Reading a Nanobody Interface, One Edit at a Time

The target is a bacterial VOC domain-containing protein, a member of a large superfamily that includes many metal-dependent enzymes. Its site has two characters. One part is greasy, with Phe87, Met90, Phe91, Met95, Val144, Pro152 and Leu154. The other is a polar, acidic loop around Glu132, Asp134 and Glu135. Glu92 adds another negative charge beside Phe91.

Target sequence: MRRTADALADVQGPPYNAPPGDRPLPTPTIPLEEPHMELGAFSVSLTVKDLEASRRFYETLGFMPFAGDQAQGWLILKNGAHVIGLFQGMFERNMLTFNPGWDQNAQPVGAFTDVRELQRRLKARGVPLVSEADESTTGPASFVVVDPDGNPILVDQHV

The binder is a nanobody, numbered sequentially along the chain shown.

Starting binder sequence: QVQLVESGGGLVQAGGSLKVSCAASGRTSTIQVTAWFRQAPGKEREFVSGINVLDSTQYADSVKGRFTISRDNTKNTVSLQMDSLKPEDTAVYYCAARRSFGPIQGYPEDYDYWGQGTQVTVSS

A model of the two together, with the target as the first chain:
Amino acid sequence: MRRTADALADVQGPPYNAPPGDRPLPTPTIPLEEPHMELGAFSVSLTVKDLEASRRFYETLGFMPFAGDQAQGWLILKNGAHVIGLFQGMFERNMLTFNPGWDQNAQPVGAFTDVRELQRRLKARGVPLVSEADESTTGPASFVVVDPDGNPILVDQHV
Amino acid sequence: QVQLVESGGGLVQAGGSLKVSCAASGRTSTIQVTAWFRQAPGKEREFVSGINVLDSTQYADSVKGRFTISRDNTKNTVSLQMDSLKPEDTAVYYCAARRSFGPIQGYPEDYDYWGQGTQVTVSS
Repeated sequence: MRRTADALADVQGPPYNAPPGDRPLPTPTIPLEEPHMELGAFSVSLTVKDLEASRRFYETLGFMPFAGDQAQGWLILKNGAHVIGLFQGMFERNMLTFNPGWDQNAQPVGAFTDVRELQRRLKARGVPLVSEADESTTGPASFVVVDPDGNPILVDQHV
Repeated sequence: QVQLVESGGGLVQAGGSLKVSCAASGRTSTIQVTAWFRQAPGKEREFVSGINVLDSTQYADSVKGRFTISRDNTKNTVSLQMDSLKPEDTAVYYCAARRSFGPIQGYPEDYDYWGQGTQVTVSS
């Protein structure tokens, strides 16, 4: 059924360089010693009303089909490192999607932070989850969070 | 584990209304999608309606505009309000839940947990 999303972005490495200026930066909310939250591949999951029409539109922006099953109502498109998913009739709100354990070509990576560890770190930081990965399992699992404005974020591990 | 228990089925005349409810217990925070399926005598189990943890909903074409699915997180229940009932809606209604995030409308084999079912009978 259902590869949902592929693919992008290694979070850029070391901490942001401070902008030039006379004032000290504020104390970070998250201690500098904590591991960076490495979320895996990144894509935007878009809800669409007419998958064929949307596919044609994004092809005019240089996206090309990468994965999916149009008969089942979903396609993943890529333009270089930019990845979007088109989903017809599957959910009502666009989502940011991350895939621990994948690179932007949906290929497994060697070392990665498991979705359950990411979940545990978010809980330890006081972030409420809309749904949780099952801590009693290994391998594929997912959780959902929302940002302060209610924008959904799916963390969906396929390996 | 998750357990699902349906309630609210019964006998109703055509044109009437009925509400069925699905109570979840156990590891309910791991549920990503809850759906109602139904099975009429001699027919395959078919998708009726579903709702995910972000309150996105889907309905089978045969019930759109007549049925409304809703979710109550404080009670861990999902309900299906069925209005304008027809004899063709007569079936055993099953609650199902899955741990994987994904398409709401799907096949019975995509769902991990199932209730025992509740009978809805619509008389003409």

All the structures and verdicts below are a model's computed opinion of the interface; none was measured in a laboratory.

In the starting model, CDR1 faces the acidic loop: binder Arg27 forms a salt bridge with target Asp134, while Ser29 and Gln32 hydrogen-bond around Glu132. In CDR2, Val53 and Leu54 cover Val130, Ser131, Val144 and Pro152, and Ser56 sits at Phe91 and Glu92. In CDR3, Arg99 pairs with Asp134, and Phe101 fills the greasy patch formed by Met95, Val144 and Leu154. Each variant below is compared with the running best, which at first is this starting design.

Problem: Two CDR2 edits come together, aspartate 55 to serine and threonine 57 to isoleucine. One removes a charge and the other adds grease. Does the interface notice?

Solution: Hardly; the variant is predicted to bind about as well as before, and the running best stays. Asp55 only grazes target Glu92, and Ser55 has no lasting contact. Residue 57 touches nothing steadily before or after. Edits that meet so little of the target probably have little to change.

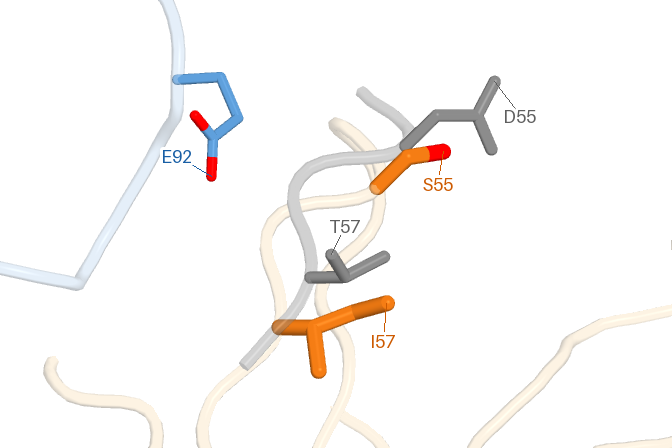
Serine 55 and isoleucine 57 (orange) replace aspartate 55 and threonine 57 (gray), with target Glu92 in blue. Only one of the repeated predictions is pictured each time, with dashes for its possible hydrogen bonds; a bond that most other predictions lack is treated as absent in the text.

Problem: Serine 56 to glutamine lengthens a CDR2 side chain, and arginine 99 to histidine shortens one in CDR3. Can the pair hold the site?

Solution: The modelled interface deteriorates, and the variant is set aside. Ser56 lies against target Phe91 and hydrogen-bonds to the backbone of Glu92; Gln56 touches both residues but lacks that hydrogen bond. Arg99 has a salt bridge with Asp134, whereas His99 only brushes Ser142. Both losses may matter, but the pair cannot show which weighs more.

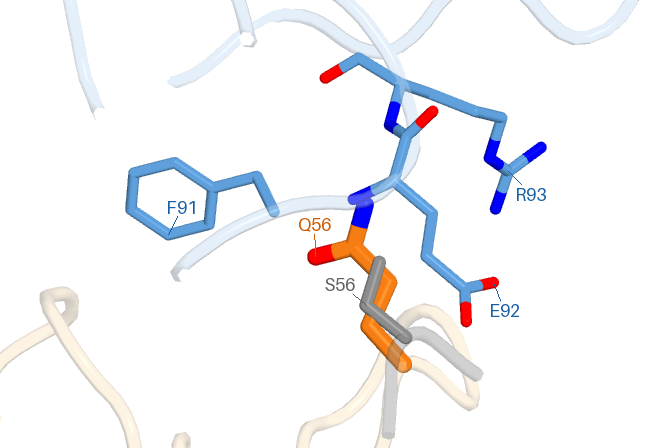
Serine 56 to glutamine, shown with target Phe91, Glu92 and Arg93.

Problem: Now serine 56 to aspartate is joined by aspartate 112 to asparagine in CDR3. Is a negative charge at 56 tolerable, so near an acidic target residue?

Solution: This variant is predicted to bind more tightly and becomes the running best. Asp56 keeps the contact with Phe91 and the hydrogen bond to the backbone of Glu92, though its charge sits close to the like charge of Glu92. Residue 112 has no steady target contact in either form. The contacts don't explain the gain, and neither edit can claim it alone.

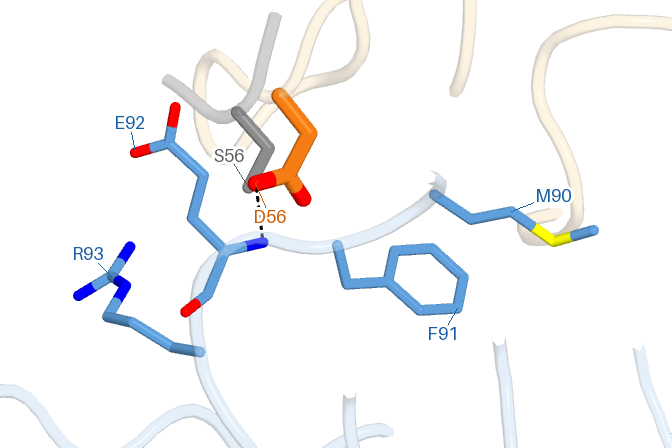
Serine 56 to aspartate, shown with target Met90, Phe91, Glu92 and Arg93.

Problem: CDR1 faces an acidic loop, so threonine 30 to arginine looks inviting on charge alone. Does the longer, positive side chain fit?

Solution: The modelled interface deteriorates badly, and the running best is kept. Thr30 rests against target Asp134, but the model cannot place Arg30 with confidence. Attraction between opposite charges evidently isn't enough here; the bulk of arginine may be the difficulty.

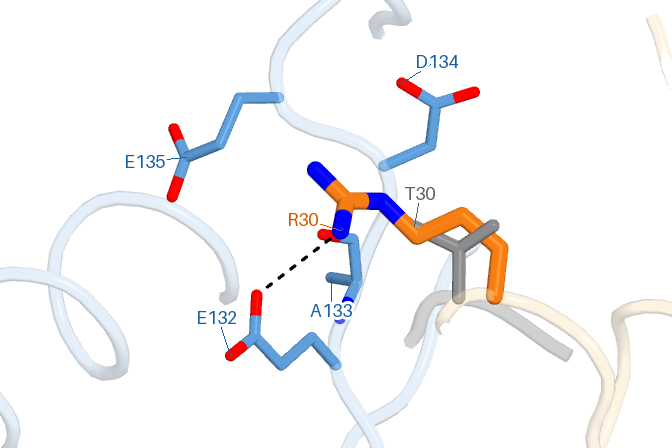
Threonine 30 to arginine, shown with target Glu132, Ala133, Asp134 and Glu135.

Problem: Threonine 30 to phenylalanine brings an aromatic ring to CDR1, and aspartate 56 to histidine removes the negative charge in CDR2. What becomes of the interface?

Solution: It is predicted to bind far more weakly, so neither edit is carried forward. The model settles on no reliable position for Phe30 or His56, leaving the contacts of Thr30 with Asp134 and of Asp56 with Phe91 and Glu92 without a dependable replacement. A large side chain may again suit position 30 poorly, but the two edits cannot be separated.

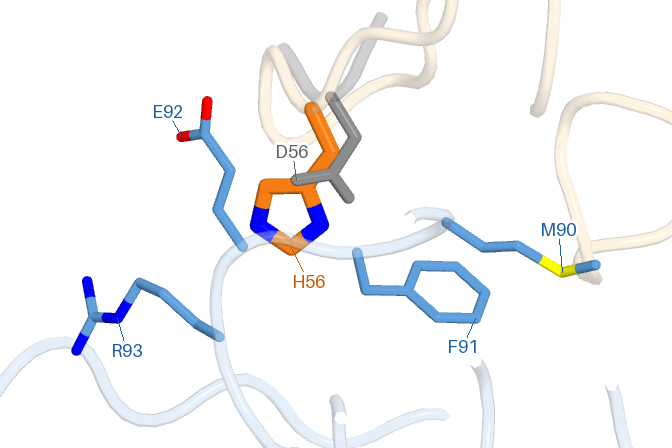
Aspartate 56 to histidine, shown with target Met90, Phe91, Glu92 and Arg93.

Problem: Two gentler CDR1 edits are arginine 27 to glutamine, which removes a positive charge, and threonine 30 to asparagine, which stays small and polar. Is gentle good enough?

Solution: Not in the model's view: the variant is predicted to bind more weakly and is dropped. Arg27 forms a salt bridge with Asp134, which neutral Gln27 cannot replace and only just reaches. Asn30 still rests against Asp134. Elsewhere, Gln32 loses its hydrogen bond to the backbone of Glu132, Arg99 loses its contact with Asp134, and the backbone of Phe101 loses a hydrogen bond to Ser142. Losing the charge at 27 is a plausible cause, though Asn30 may contribute.

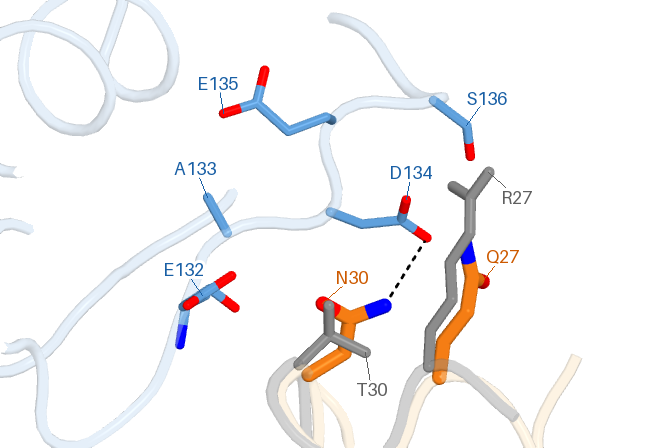
Threonine 30 to asparagine and arginine 27 to glutamine, shown with target residues Glu132 to Ser136.

Problem: Threonine 30 to serine trims a single methyl group, while arginine 99 to histidine returns in a new pairing. Does the smaller CDR1 edit change the verdict?

Solution: The modelled interface deteriorates once more, leaving the running best in place. Ser30 keeps its contact with Asp134, but His99 gives up Arg99's contact there and just grazes Ser142. Gln32 loses its hydrogen bond to the backbone of Glu132; Phe101 loses both its contact with Phe91 and its backbone hydrogen bond to Ser142. These wider losses fit the result, but do not say which edit causes them.

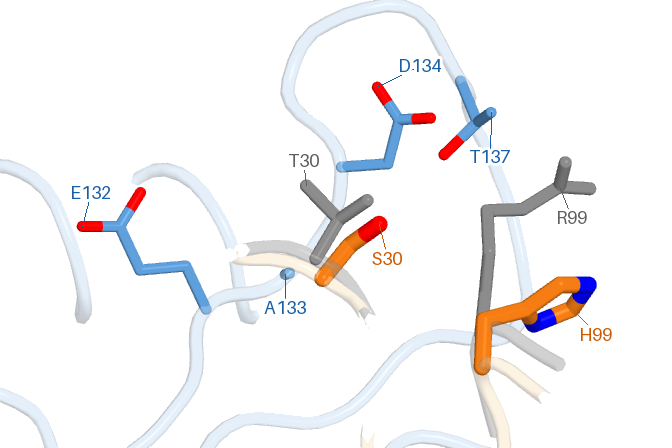
Threonine 30 to serine and arginine 99 to histidine, shown with target Glu132, Ala133, Asp134 and Thr137.

Problem: Valine 53 to phenylalanine enlarges a greasy CDR2 side chain, and arginine 99 to isoleucine swaps charge for grease in CDR3. Does more hydrophobic surface help?

Solution: No; this variant is predicted to bind much more weakly and goes no further. Phe53 touches the same residues as Val53: Val130, Ser131 and Val144. Ile99 finds no steady partner after Arg99 leaves Asp134. Gln32 loses hydrogen bonds to the backbones of Glu132 and Ser142, and Leu54 loses contact with Val144. The larger ring may disturb its neighbors, but the paired edit leaves that open.

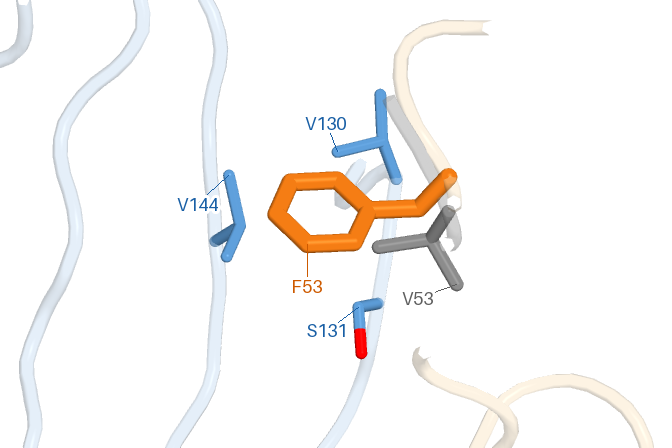
Valine 53 to phenylalanine, shown with target Val130, Ser131 and Val144.

Problem: Aspartate 56 to alanine stands alone. It removes the charge that sits near Glu92, but also the polar group. Which matters more?

Solution: The interface is predicted to bind more weakly, so Asp56 stays. Ala56 touches Met90 and Phe91 but has no side-chain group to hydrogen-bond with the backbone of Glu92. Asn52 gains a hydrogen bond to the backbone of Met90, while Val53 loses contact with Val144. The lost hydrogen bond probably costs more than relief from the like charge returns.

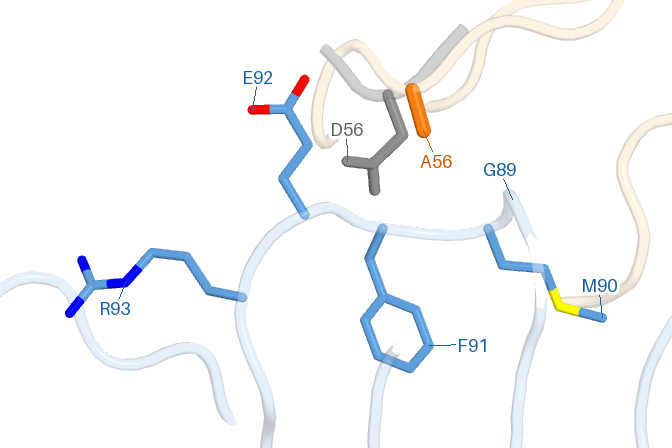
Aspartate 56 to alanine, shown with target residues Gly89 to Arg93.

Problem: Two CDR3 glycines become long and positive together: glycine 102 to arginine and glycine 106 to arginine. Can they find partners?

Solution: They can, and the modelled interface improves; this is the new running best. Gly102 only skims Phe91, whereas Arg102 hydrogen-bonds to His158. Gly106 has no steady contact, but Arg106 hydrogen-bonds to both the backbone and side chain of Gln72. Pro103 now also meets Phe87 and Phe91. Gln58 shifts its hydrogen bond from the backbone of Gly89 to that of Met90, and Phe101 loses contact with Phe91. New polar contacts are a reasonable explanation, shared between the two edits.

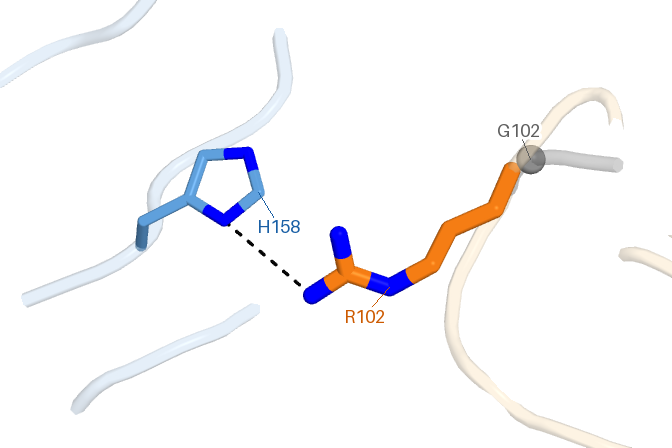
Glycine 102 to arginine, shown with target His158.

Problem: Arginine 99 to threonine is tried by itself. How much does the long, charged side chain contribute?

Solution: Little, by this prediction: the variant ranks level with the running best, which is retained. Arg99 lies against Asp134, and Thr99 merely grazes Ser142. In this context, that arginine contact seems dispensable, so its loss is not a sure explanation for the earlier paired variants.

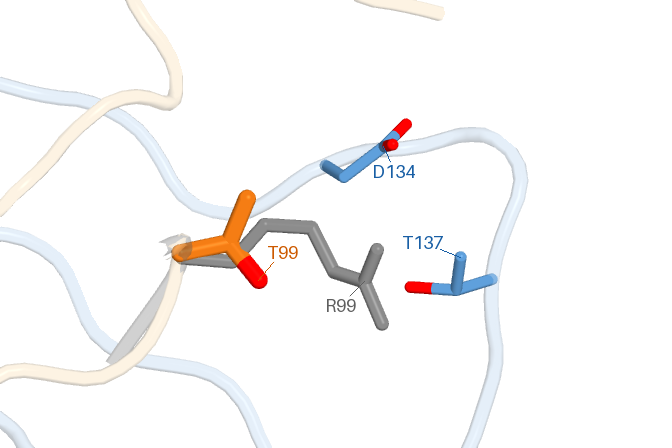
Arginine 99 to threonine, shown with target Asp134 and Thr137.

Problem: Aspartate 56 to methionine offers a long, greasy side chain next to Phe91. Could that replace a polar one?

Solution: The modelled interface deteriorates sharply, and the edit is rejected. Met56 contacts Phe91 and Arg93 but loses the hydrogen bond to the backbone of Glu92, which its nonpolar side chain is poorly suited to restore. Gln32 gains contact with Ser142, evidently without making up the difference.

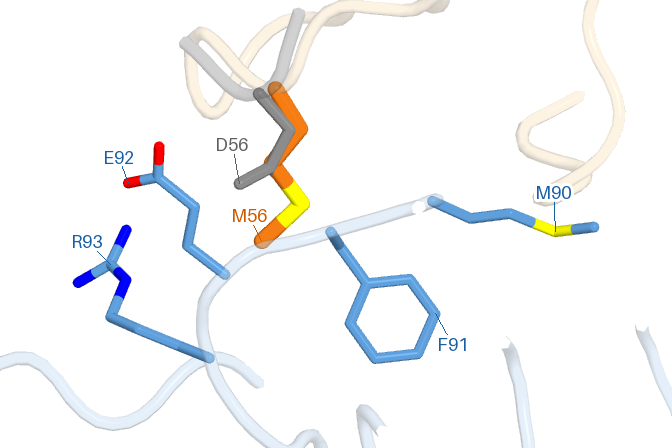
Aspartate 56 to methionine, shown with target Met90, Phe91, Glu92 and Arg93.

Problem: In CDR3, isoleucine 104 to aspartate trades grease for a negative charge. Is that a sacrifice?

Solution: Apparently not: the variant is predicted to bind more tightly and takes over as the running best. Ile104 lies against Trp74 and Met90; Asp104 keeps only Met90. The listed contacts shrink, so they do not explain the gain.

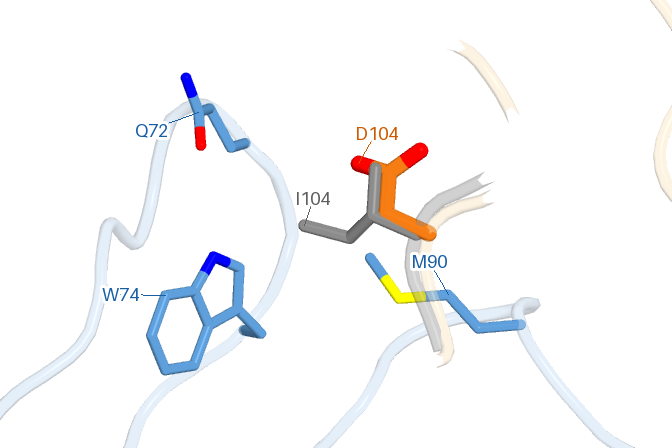
Isoleucine 104 to aspartate, shown with target Gln72, Trp74 and Met90.

Problem: Aspartate 56 to glycine removes the side chain altogether. Can the backbone alone suffice?

Solution: It is predicted to bind far more weakly, and Asp56 remains. Gly56 scarcely meets Met90 and Phe91, and the hydrogen bond to the backbone of Glu92 is gone. Gln58 also loses its hydrogen bond to the backbone of Met90, although Arg106 gains one to Gln72. Without a side chain, position 56 has little to offer.

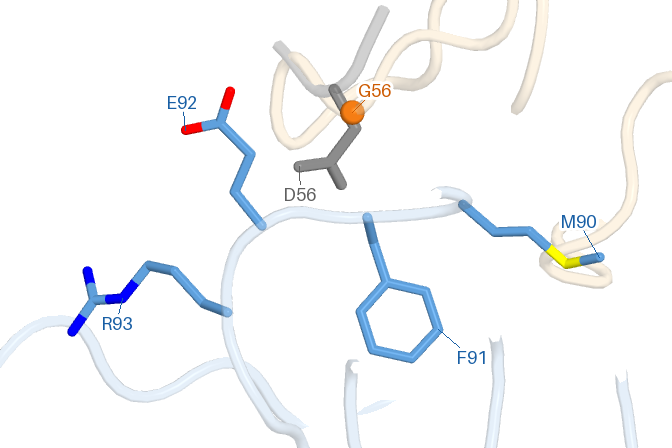
Aspartate 56 to glycine, shown with target Met90, Phe91, Glu92 and Arg93.

Problem: Tyrosine 107 to tryptophan enlarges an aromatic side chain in CDR3. Does the extra surface pay?

Solution: The prediction barely moves, and the running best is unchanged. Tyr107 only skims Gln72, while Trp107 makes fuller contact with it. More contact with this one polar residue seems to add little.

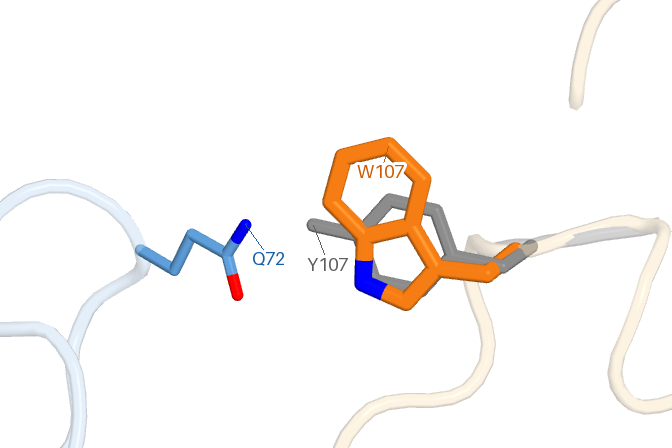
Tyrosine 107 to tryptophan, shown with target Gln72.

The overall best is therefore the variant carrying Asp56, Arg102, Asp104, Arg106 and Asn112. It is predicted to bind far more tightly than the starting design.

Final binder sequence: QVQLVESGGGLVQAGGSLKVSCAASGRTSTIQVTAWFRQAPGKEREFVSGINVLDDTQYADSVKGRFTISRDNTKNTVSLQMDSLKPEDTAVYYCAARRSFRPDQRYPEDYNYWGQGTQVTVSS

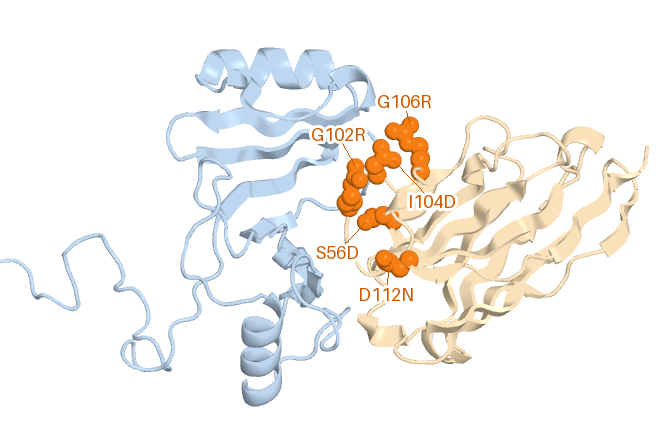
The whole final complex, with the target pale blue, the binder pale orange and the side chains that differ from the start shown as orange spheres.

What does this target want from a binder? At position 56, the predictions favor aspartate, which reaches the backbone of Glu92 while touching Phe91; alanine, methionine and glycine each do worse alone. At position 30 they favor small threonine: arginine fails alone, phenylalanine fails in a pair, and serine and asparagine appear only in weaker pairs. Keeping Arg27 opposite Asp134 is sensible, though its loss was tested only alongside another edit.

Greasy side chains at 53, 54, 101 and 103 cover the hydrophobic patch, and Ser29 and Gln32 supply hydrogen bonds around Glu132. Of these, only Val53 was edited, and its larger replacement did badly in a pair. In CDR3, the predictions favor arginines at 102 and 106 as a pair, and aspartate at 104. Arg99 looks replaceable by threonine, while histidine and isoleucine there remain doubtful. The predictions advise against bulk at position 30, against giving up the polar group at 56, and against assuming that more contact means tighter binding.